Q: The target is a lipocalin-like domain-containing protein from Bacteroidales, possibly just one domain of it.

Target sequence: MKKFLCFSLILLAFACASDPQKEMEKTIVGEWCNPYTYQSTGELKGFHFKKGGDCEAINIPSLELKSWEIKDGYLIVKGQEVAEDGTKEVYETKERIGLLTRDSLSLVVQEANPRLAFLYINAKKLKK

Starting minibinder: SIQAMIYILIDKVAKHLEEKGLDDDDDISGAFIFMTDDNIFVIVALKDGEYIIYNLYKDGKITIEYTDDPVYRELMKLYKDDKKAQ

Backbone model:
């Protein structure tokens, strides 16, 4: 391998280095489910975050979700909540991402109480 | 709204822990909130291996239960294993 080809490969490796936000955006794509509901009922209930920013609720008929994005370490989810009488209301959450691994997603409810979080587990891990 | 119910429950949890003299750093190893179709609840894991379960139901009723049921230990294991890997 010639010296200038090695130098070019090093530059390509630098260009492929991910930043923290892009890593979170890759990792959060998937199905994230309430582990308590799964242990209790066998049902997968949660969120499907799709590549490109679309999202759907999993087995939560009262939620008609539309989009997700990550901004400044917050997960923003938008859509509509369908009330018992069929009325649709704006649904929008903005929650700080606490833990995000291949297997776990935690969403901090209050900044003042960062130890309290929603916990979701990747559906692939739950099904094992 | 769902968010209003969440804050009502969190406020009750905080007041109850204070009333019982349970300190976040000395007595509590973790806390998680979950939603189901029927309720919102908080699991507070105590360092002695017990759990306090706070439920808020659709009708506004709040219940408090102390338990050592292994189902909560298994649930918390998922979080602890992933936190060690960070």
């Amino acid at each position: 391998m010639k010296k200038f080809l090695c130098f070019s490969l090093i530059l390509l490796a630098f260009a492929c280095a991910s930043d923290p936000q892009k890593e979170m955006e890759k990792t959060i794509v998937g199905e994230w489910c309430n582990p308590y509901t799964y242990q209790s009922t066998g049902e997968l209930k949660g969120f499907h975050f799709k590549k490109g920013g679309d999202c759907e609720a999993i087995n939560i008929p009262s939620l008609e979700l539309k989009s997700w994005e990550i901004k400044d370490g917050y997960l923003i989810v938008k859509g509509q909540e369908v009330a018992e009488d069929g009325t649709k209301e704006v649904y929008e959450t903005k929650e700080r991402i606490g833990l995000l691994t291949r297997d776990s997603l935690s969403l901090v409810v209050q900044e003042a109480n960062p130890r309290l979080a929603f916990l979701y587990i990747n559906a692939k891990k739950l099904k094992k | 709204s769902i968010q209003a119910m969440i804050y009502i429950l969190i406020d009750k949890v905080a007041k109850h822990l204070e009333e019982k003299g349970l300190d976040d750093d000395d007595d509590i190893s973790g806390a998680f909130i979950f939603m189901t179709d029927d309720n919102i609840f908080v699991i507070v894991a105590l360092k002695d291996g017990e759990y306090i379960i706070y439920n808020l139901y659709k009708d506004g009723k709040i219940t408090i239960e102390y338990t050592d049921d292994p189902v909560y230990r298994e649930l918390m294991k998922l979080y602890k294993d992933d936190k060690k890997a960070q």

Where do they meet?

A: The target offers a helical patch around Pro35 and Tyr36, a strand carrying Ala117, Phe118 and Leu119, and loops bearing Asp103, Arg115 and Leu116. The binder's first strand pairs with the target's at Ala117, and its two helices cover the surface on either side. All structures and binding outcomes here are computed, and none has been checked by experiment.

Q: What does leucine 75 to valine do, in the binder's second helix?

A: Computed binding goes up. Valine keeps leucine's contacts with target Pro35 and Tyr36 and adds Gln39, while binder Val71 and Glu74 join the same patch. The shorter side chain may let the helix settle closer. This design becomes the parent.

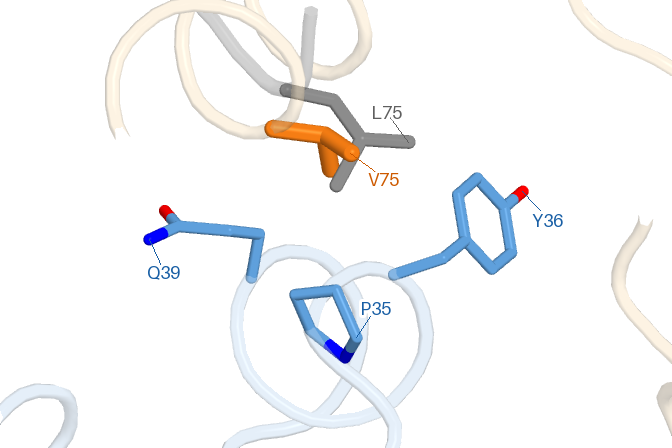
Leucine 75 to valine beside target Pro35, Tyr36 and Gln39, with the old side chain gray, the new one orange and the target blue. The close-ups each come from a single predicted structure, whose polar contacts are dashed; only those that persist from model to model count as bonds in the text.

Q: And isoleucine 28 to phenylalanine, in a loop, with serine 29 to aspartate?

A: The modelled interface improves, and both are carried forward. Isoleucine only grazes target Arg115, whereas phenylalanine lies against it, and aromatic rings suit arginine's flat, charged end. Position 29 has no lasting target contact either way. The ring is the likelier cause, but neither substitution is tested alone.

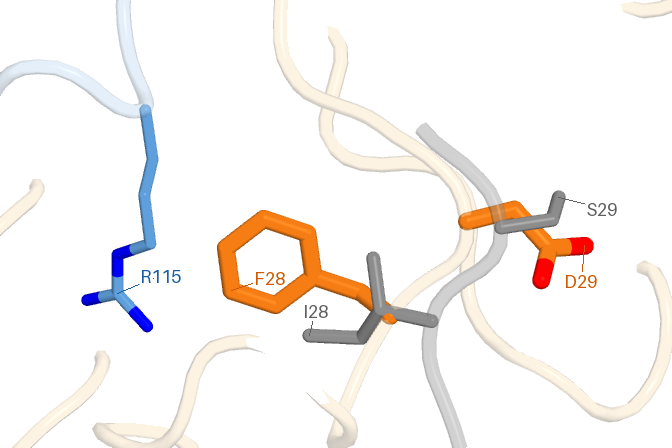
Isoleucine 28 to phenylalanine and serine 29 to aspartate, with target Arg115.

Q: What about aspartate 23 to tyrosine, in that loop?

A: It ranks about the same, so the parent stays. The hydrogen bond to target Arg115 uses this residue's backbone and survives the swap. Binder Asp25 loses its salt bridge to that arginine, at no evident cost.

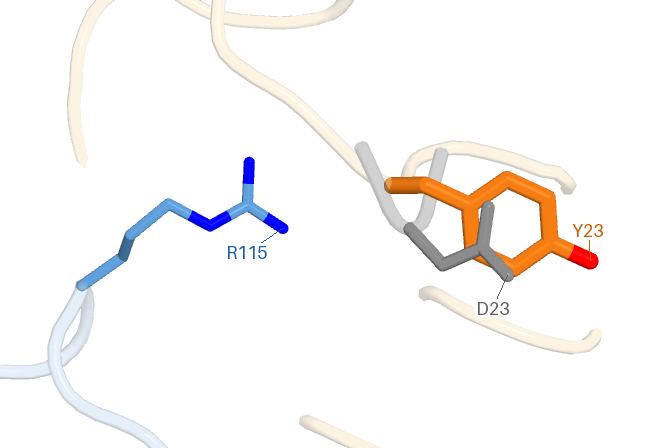
Aspartate 23 to tyrosine near target Arg115.

Q: Phenylalanine 34 to leucine and valine 42 to isoleucine, in the binder's strands?

A: The pair is predicted to bind far worse. Phe34 spans target Pro35, Tyr36 and Leu119, but leucine reaches only Pro35. Ile42 meets target Leu116 more fully than valine does, which apparently cannot make up for the missing ring.

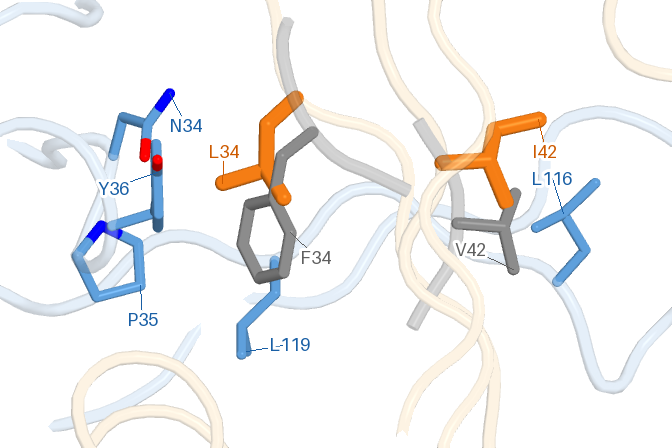
Phenylalanine 34 to leucine and valine 42 to isoleucine, with target Pro35, Tyr36, Leu116 and Leu119.

Q: How do tyrosine 72 to lysine and tyrosine 79 to arginine fare, in the second helix?

A: The modelled interface deteriorates sharply. Lys72 still touches target Tyr36 and adds a hydrogen bond to it, while Arg79 keeps target Leu119 but loses Leu99. Trading rings for charges on a largely nonpolar surface is plausibly costly, though either could be responsible.

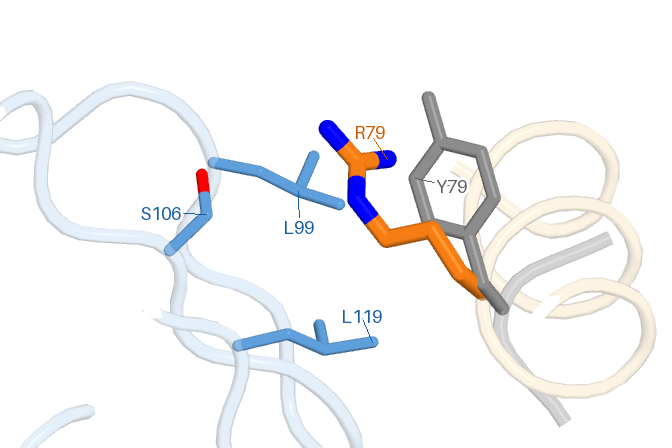
Tyrosine 79 to arginine near target Leu99 and Leu119.

Q: Aspartate 24 to glutamate in the loop, plus phenylalanine 32 to methionine in the first strand?

A: Computed binding drops steeply. Glu24 gains a salt bridge to target Arg115, and Met32 still touches target Leu119, so the local contacts don't explain it. Farther off, the binder's first helix loses contacts with target Val109, Asn113 and Leu116.

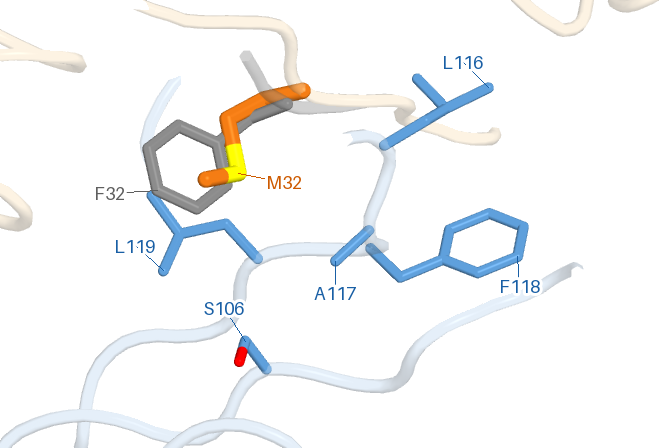
Phenylalanine 32 to methionine beside target Leu116 through Leu119.

Q: What follows from valine 13 to histidine, in the first helix, with phenylalanine 34 to leucine?

A: This design ranks far worse. The more polar histidine only skims target Leu116, where valine sits snugly, and Leu34 again misses target Tyr36 and Leu119. Both designs with Leu34 fall heavily, suggesting that the ring matters, although each has another substitution.

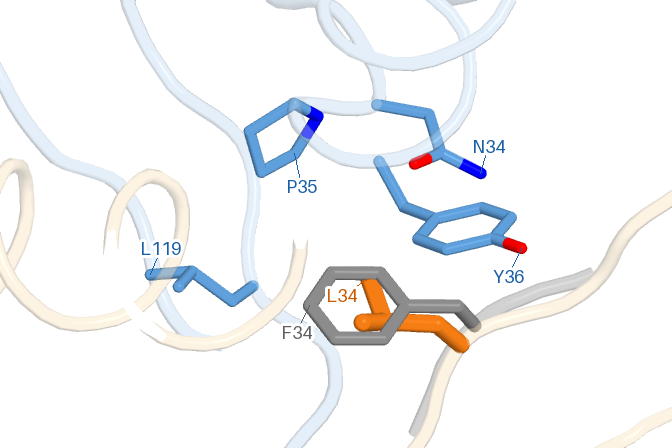
Phenylalanine 34 to leucine, with target Pro35, Tyr36 and Leu119.

Q: Aspartate 11 to lysine in the first helix, and phenylalanine 41 to tyrosine in the second strand?

A: They are predicted to weaken binding greatly. Lys11 loses aspartate's faint contacts with target Gln110 and Asn113. Tyr41 hydrogen-bonds to target Asn34 and Thr37 but gives up phenylalanine's contact with Tyr36, perhaps a poor exchange of nonpolar packing for polar bonds.

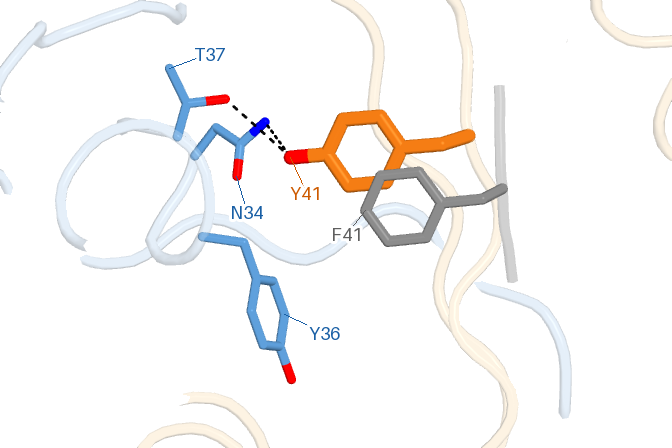
Phenylalanine 41 to tyrosine among target Asn34, Tyr36 and Thr37.

Q: And aspartate 23 to glutamine with isoleucine 33 to phenylalanine, in the first strand?

A: Computed binding goes down a long way. Gln23 loses the backbone bond to target Arg115. Phe33 keeps isoleucine's contacts with target Leu116, Ala117 and Phe118, including the strand pairing. The ring may be too bulky there, but the contacts don't establish that.

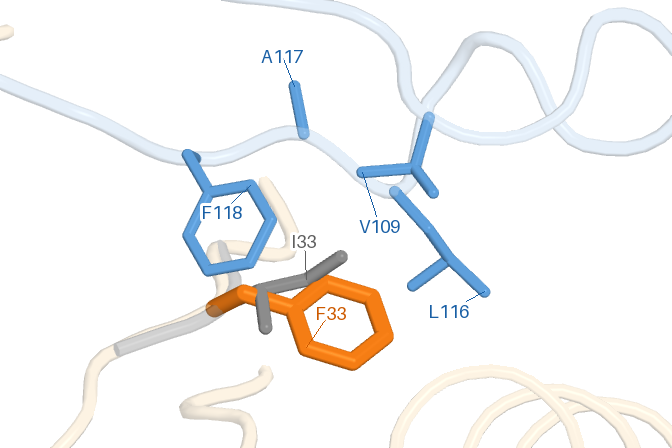
Isoleucine 33 to phenylalanine against target Leu116, Ala117 and Phe118.

Q: What does valine 75 to tyrosine do?

A: The design ranks worse. Tyrosine keeps target Pro35 and Tyr36 and also reaches Gln39 and Leu126, yet the first helix loses contacts with target Val109, Asn113 and Leu116. Valine outranks both leucine and tyrosine, so bulk here may shift how the whole binder sits.

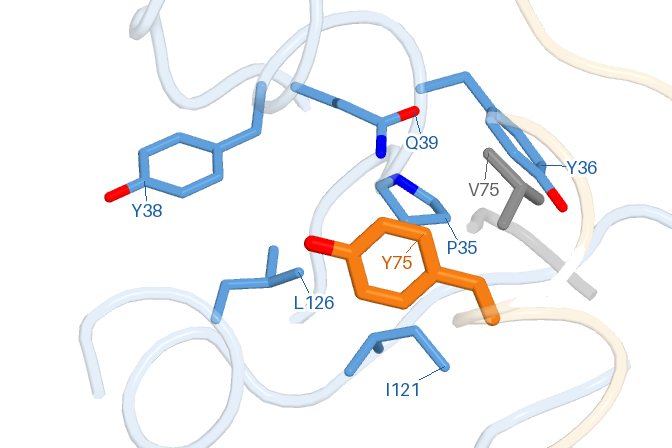
Valine 75 to tyrosine, with target Pro35, Tyr36, Gln39 and Leu126.

Q: Aspartate 11 to glutamine, with aspartate 82 to histidine in the second helix?

A: Computed binding holds about level, and neither is kept. Gln11 hydrogen-bonds to target Gln110, and His82 replaces a like-charge encounter with target Asp103 by a hydrogen bond. Binder Leu78 and Tyr79 lose target Ile121 and Leu99 respectively, which may cancel those gains.

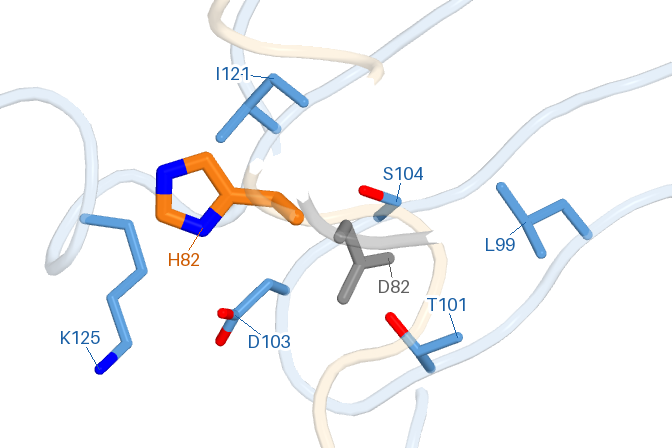
Aspartate 82 to histidine near target Thr101, Asp103, Ser104 and Lys125.

Q: How about aspartate 82 to alanine with lysine 83 to arginine?

A: This design is predicted to bind better and becomes the parent. Ala82 nestles against target Asp103, Ser104 and Ile121, and its backbone hydrogen-bonds to Thr101 and Ser104. Arg83 brushes that region, where lysine has no lasting contact. Since the histidine design also removes the negative charge without a net gain, alanine's small size may matter, though Arg83 could contribute.

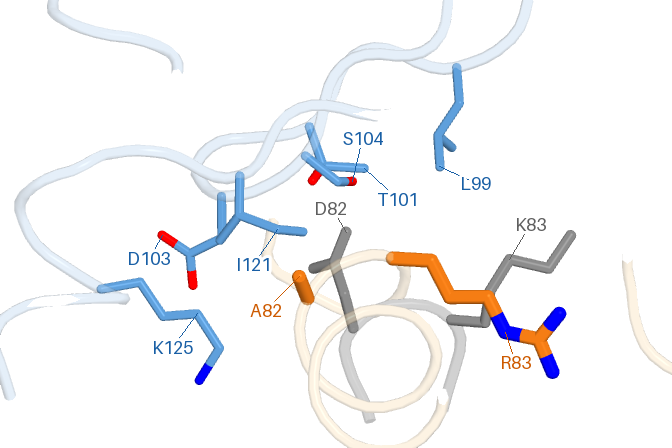
Aspartate 82 to alanine and lysine 83 to arginine, with target Thr101, Asp103, Ser104 and Ile121.

Q: Phenylalanine 41 to methionine, with valine 71 to isoleucine in the second helix?

A: The ranking hardly moves, and the parent stands. Met41 retains target Tyr36, and Ile71 retains Tyr36, Gln39 and Ser40. Both positions seem to accept another nonpolar side chain.

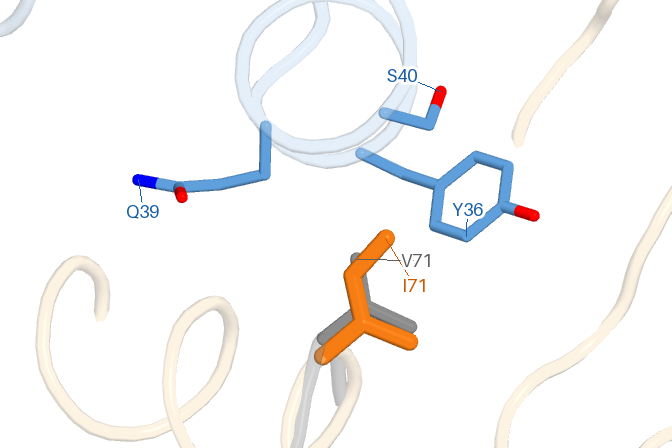
Valine 71 to isoleucine beside target Tyr36, Gln39 and Ser40.

Q: Isoleucine 6 to valine, in the first helix?

A: The modelled interface is about as good, so this is not adopted. Valine keeps target Phe118 and adds Val109, while binder Met35 loses Phe118. Either branched side chain appears adequate.

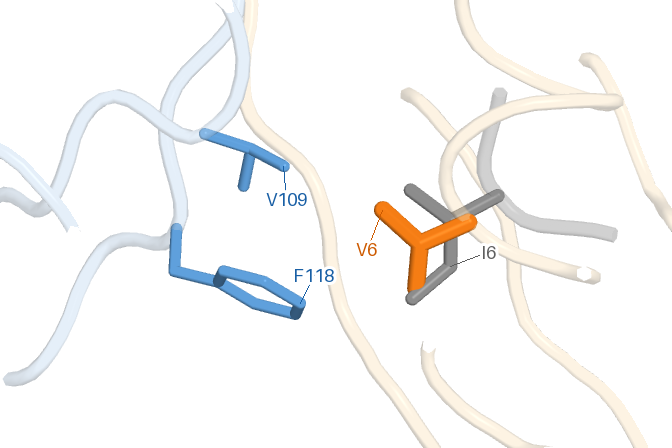
Isoleucine 6 to valine near target Val109 and Phe118.

Q: Aspartate 24 to asparagine, and methionine 35 to leucine in the first strand?

A: Predicted binding is essentially unchanged, and the parent remains. Asn24 makes a backbone hydrogen bond to target Arg115, which aspartate only grazes. Leu35 keeps target Phe118 but loses the backbone bond to Asn34, so the effects may balance.

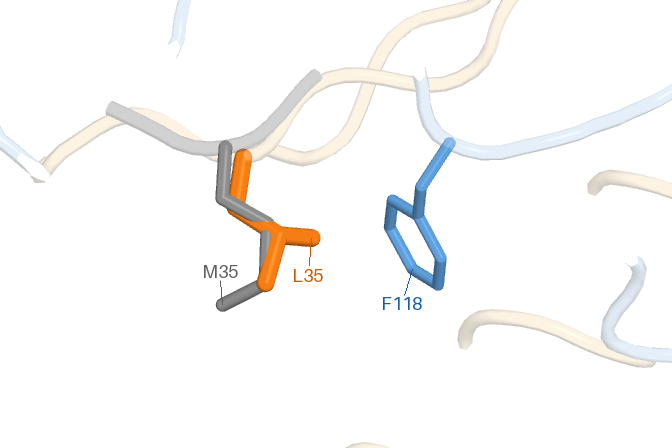
Methionine 35 to leucine beside target Phe118.

Q: What of alanine 14 to isoleucine, in the first helix?

A: It ranks level with the parent and is left out. Alanine scarcely reaches target Asn113, while isoleucine rests against both Asn113 and Leu116. There is room here, but filling it brings no predicted gain.

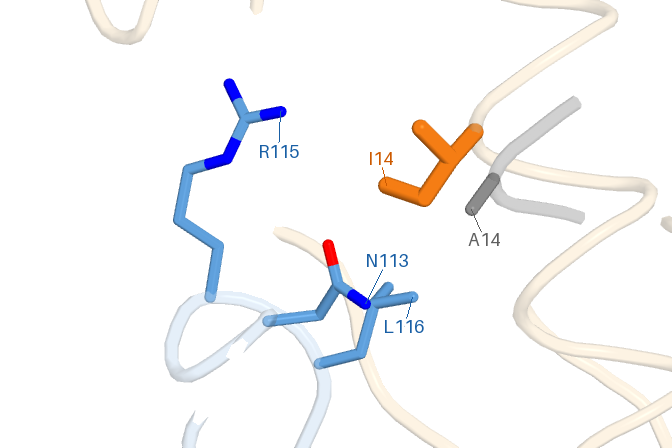
Alanine 14 to isoleucine near target Asn113 and Leu116.

Q: Threonine 36 to lysine, in a binder loop, with tyrosine 72 to glutamine?

A: The modelled interface deteriorates badly. Lys36 keeps threonine's contact with target Tyr36, but Gln72 all but loses tyrosine's. Both designs replacing binder Tyr72 fall far, hinting that its ring is valuable, although neither isolates it.

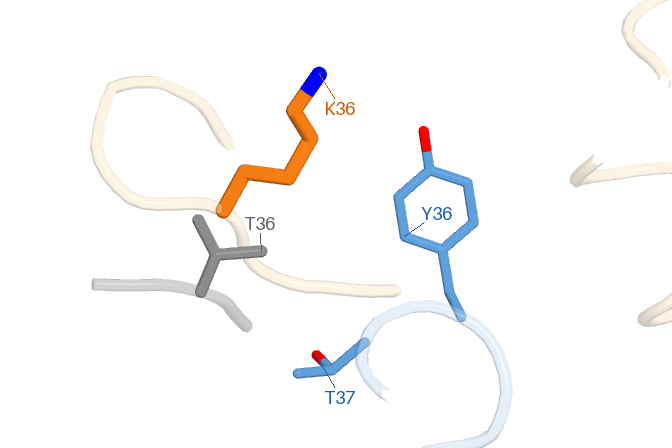
Threonine 36 to lysine beside target Tyr36 and Thr37.

Q: And alanine 14 to glycine with alanine 82 to glycine?

A: Computed binding goes down. Gly14 loses its faint touch on target Asn113. Gly82 keeps the backbone bond to target Thr101 but loses Asp103, Ser104 and Ile121. Glycine offers no side chain to bury and tends to loosen helices, so either substitution could hurt.

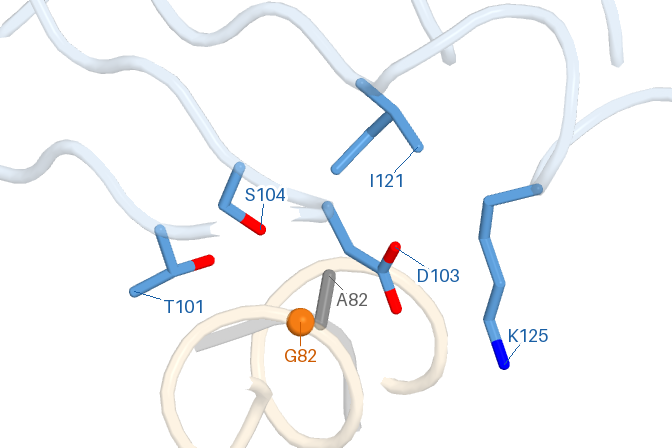
Alanine 82 to glycine, with target Thr101, Asp103, Ser104 and Ile121.

Q: Which design is best overall?

A: The one combining leucine 75 to valine, isoleucine 28 to phenylalanine, serine 29 to aspartate, aspartate 82 to alanine and lysine 83 to arginine. It ranks far better than the start, and its interface is predicted with confidence.

Final sequence: SIQAMIYILIDKVAKHLEEKGLDDDDDFDGAFIFMTDDNIFVIVALKDGEYIIYNLYKDGKITIEYTDDPVYREVMKLYKDARKAQ

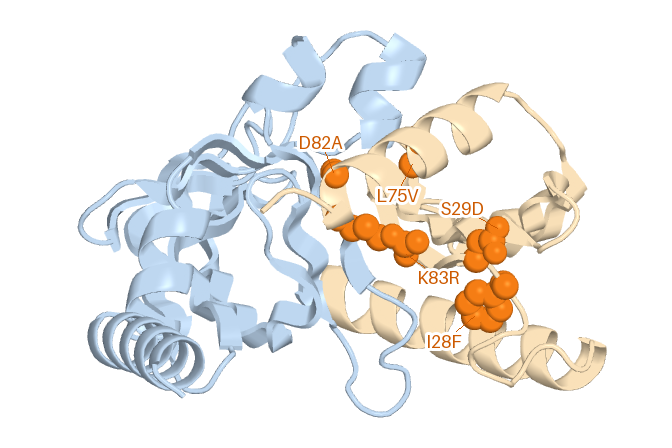
The whole final complex, with the target pale blue, the binder pale orange and side chains that differ from the start as orange spheres.

Q: What does this target want from a binder?

A: The predictions favor a paired strand flanked by nonpolar contacts. Binder Ile33 pairs with target Ala117, Phe34 bridges target Pro35, Tyr36 and Leu119, and Phe32 and Tyr79 also cover Leu119. Around target Tyr36, they favor a ring at binder position 72, nonpolar side chains at 41 and 71, and compact valine at 75. Branched nonpolar residues at 6, 10 and 13 line the target's Phe118 and Leu116. The best design also places a ring at 28 against target Arg115 and alanine at 82 beside target Asp103.

The predictions disfavor bulk at 75 and, less certainly because the substitutions come in pairs, replacing the rings at 32, 34, 72 or 79, enlarging 33, adding a hydroxyl at 41, or putting glycine in the helices. An extra hydrogen bond or salt bridge is not enough to raise predicted binding when packing is lost elsewhere.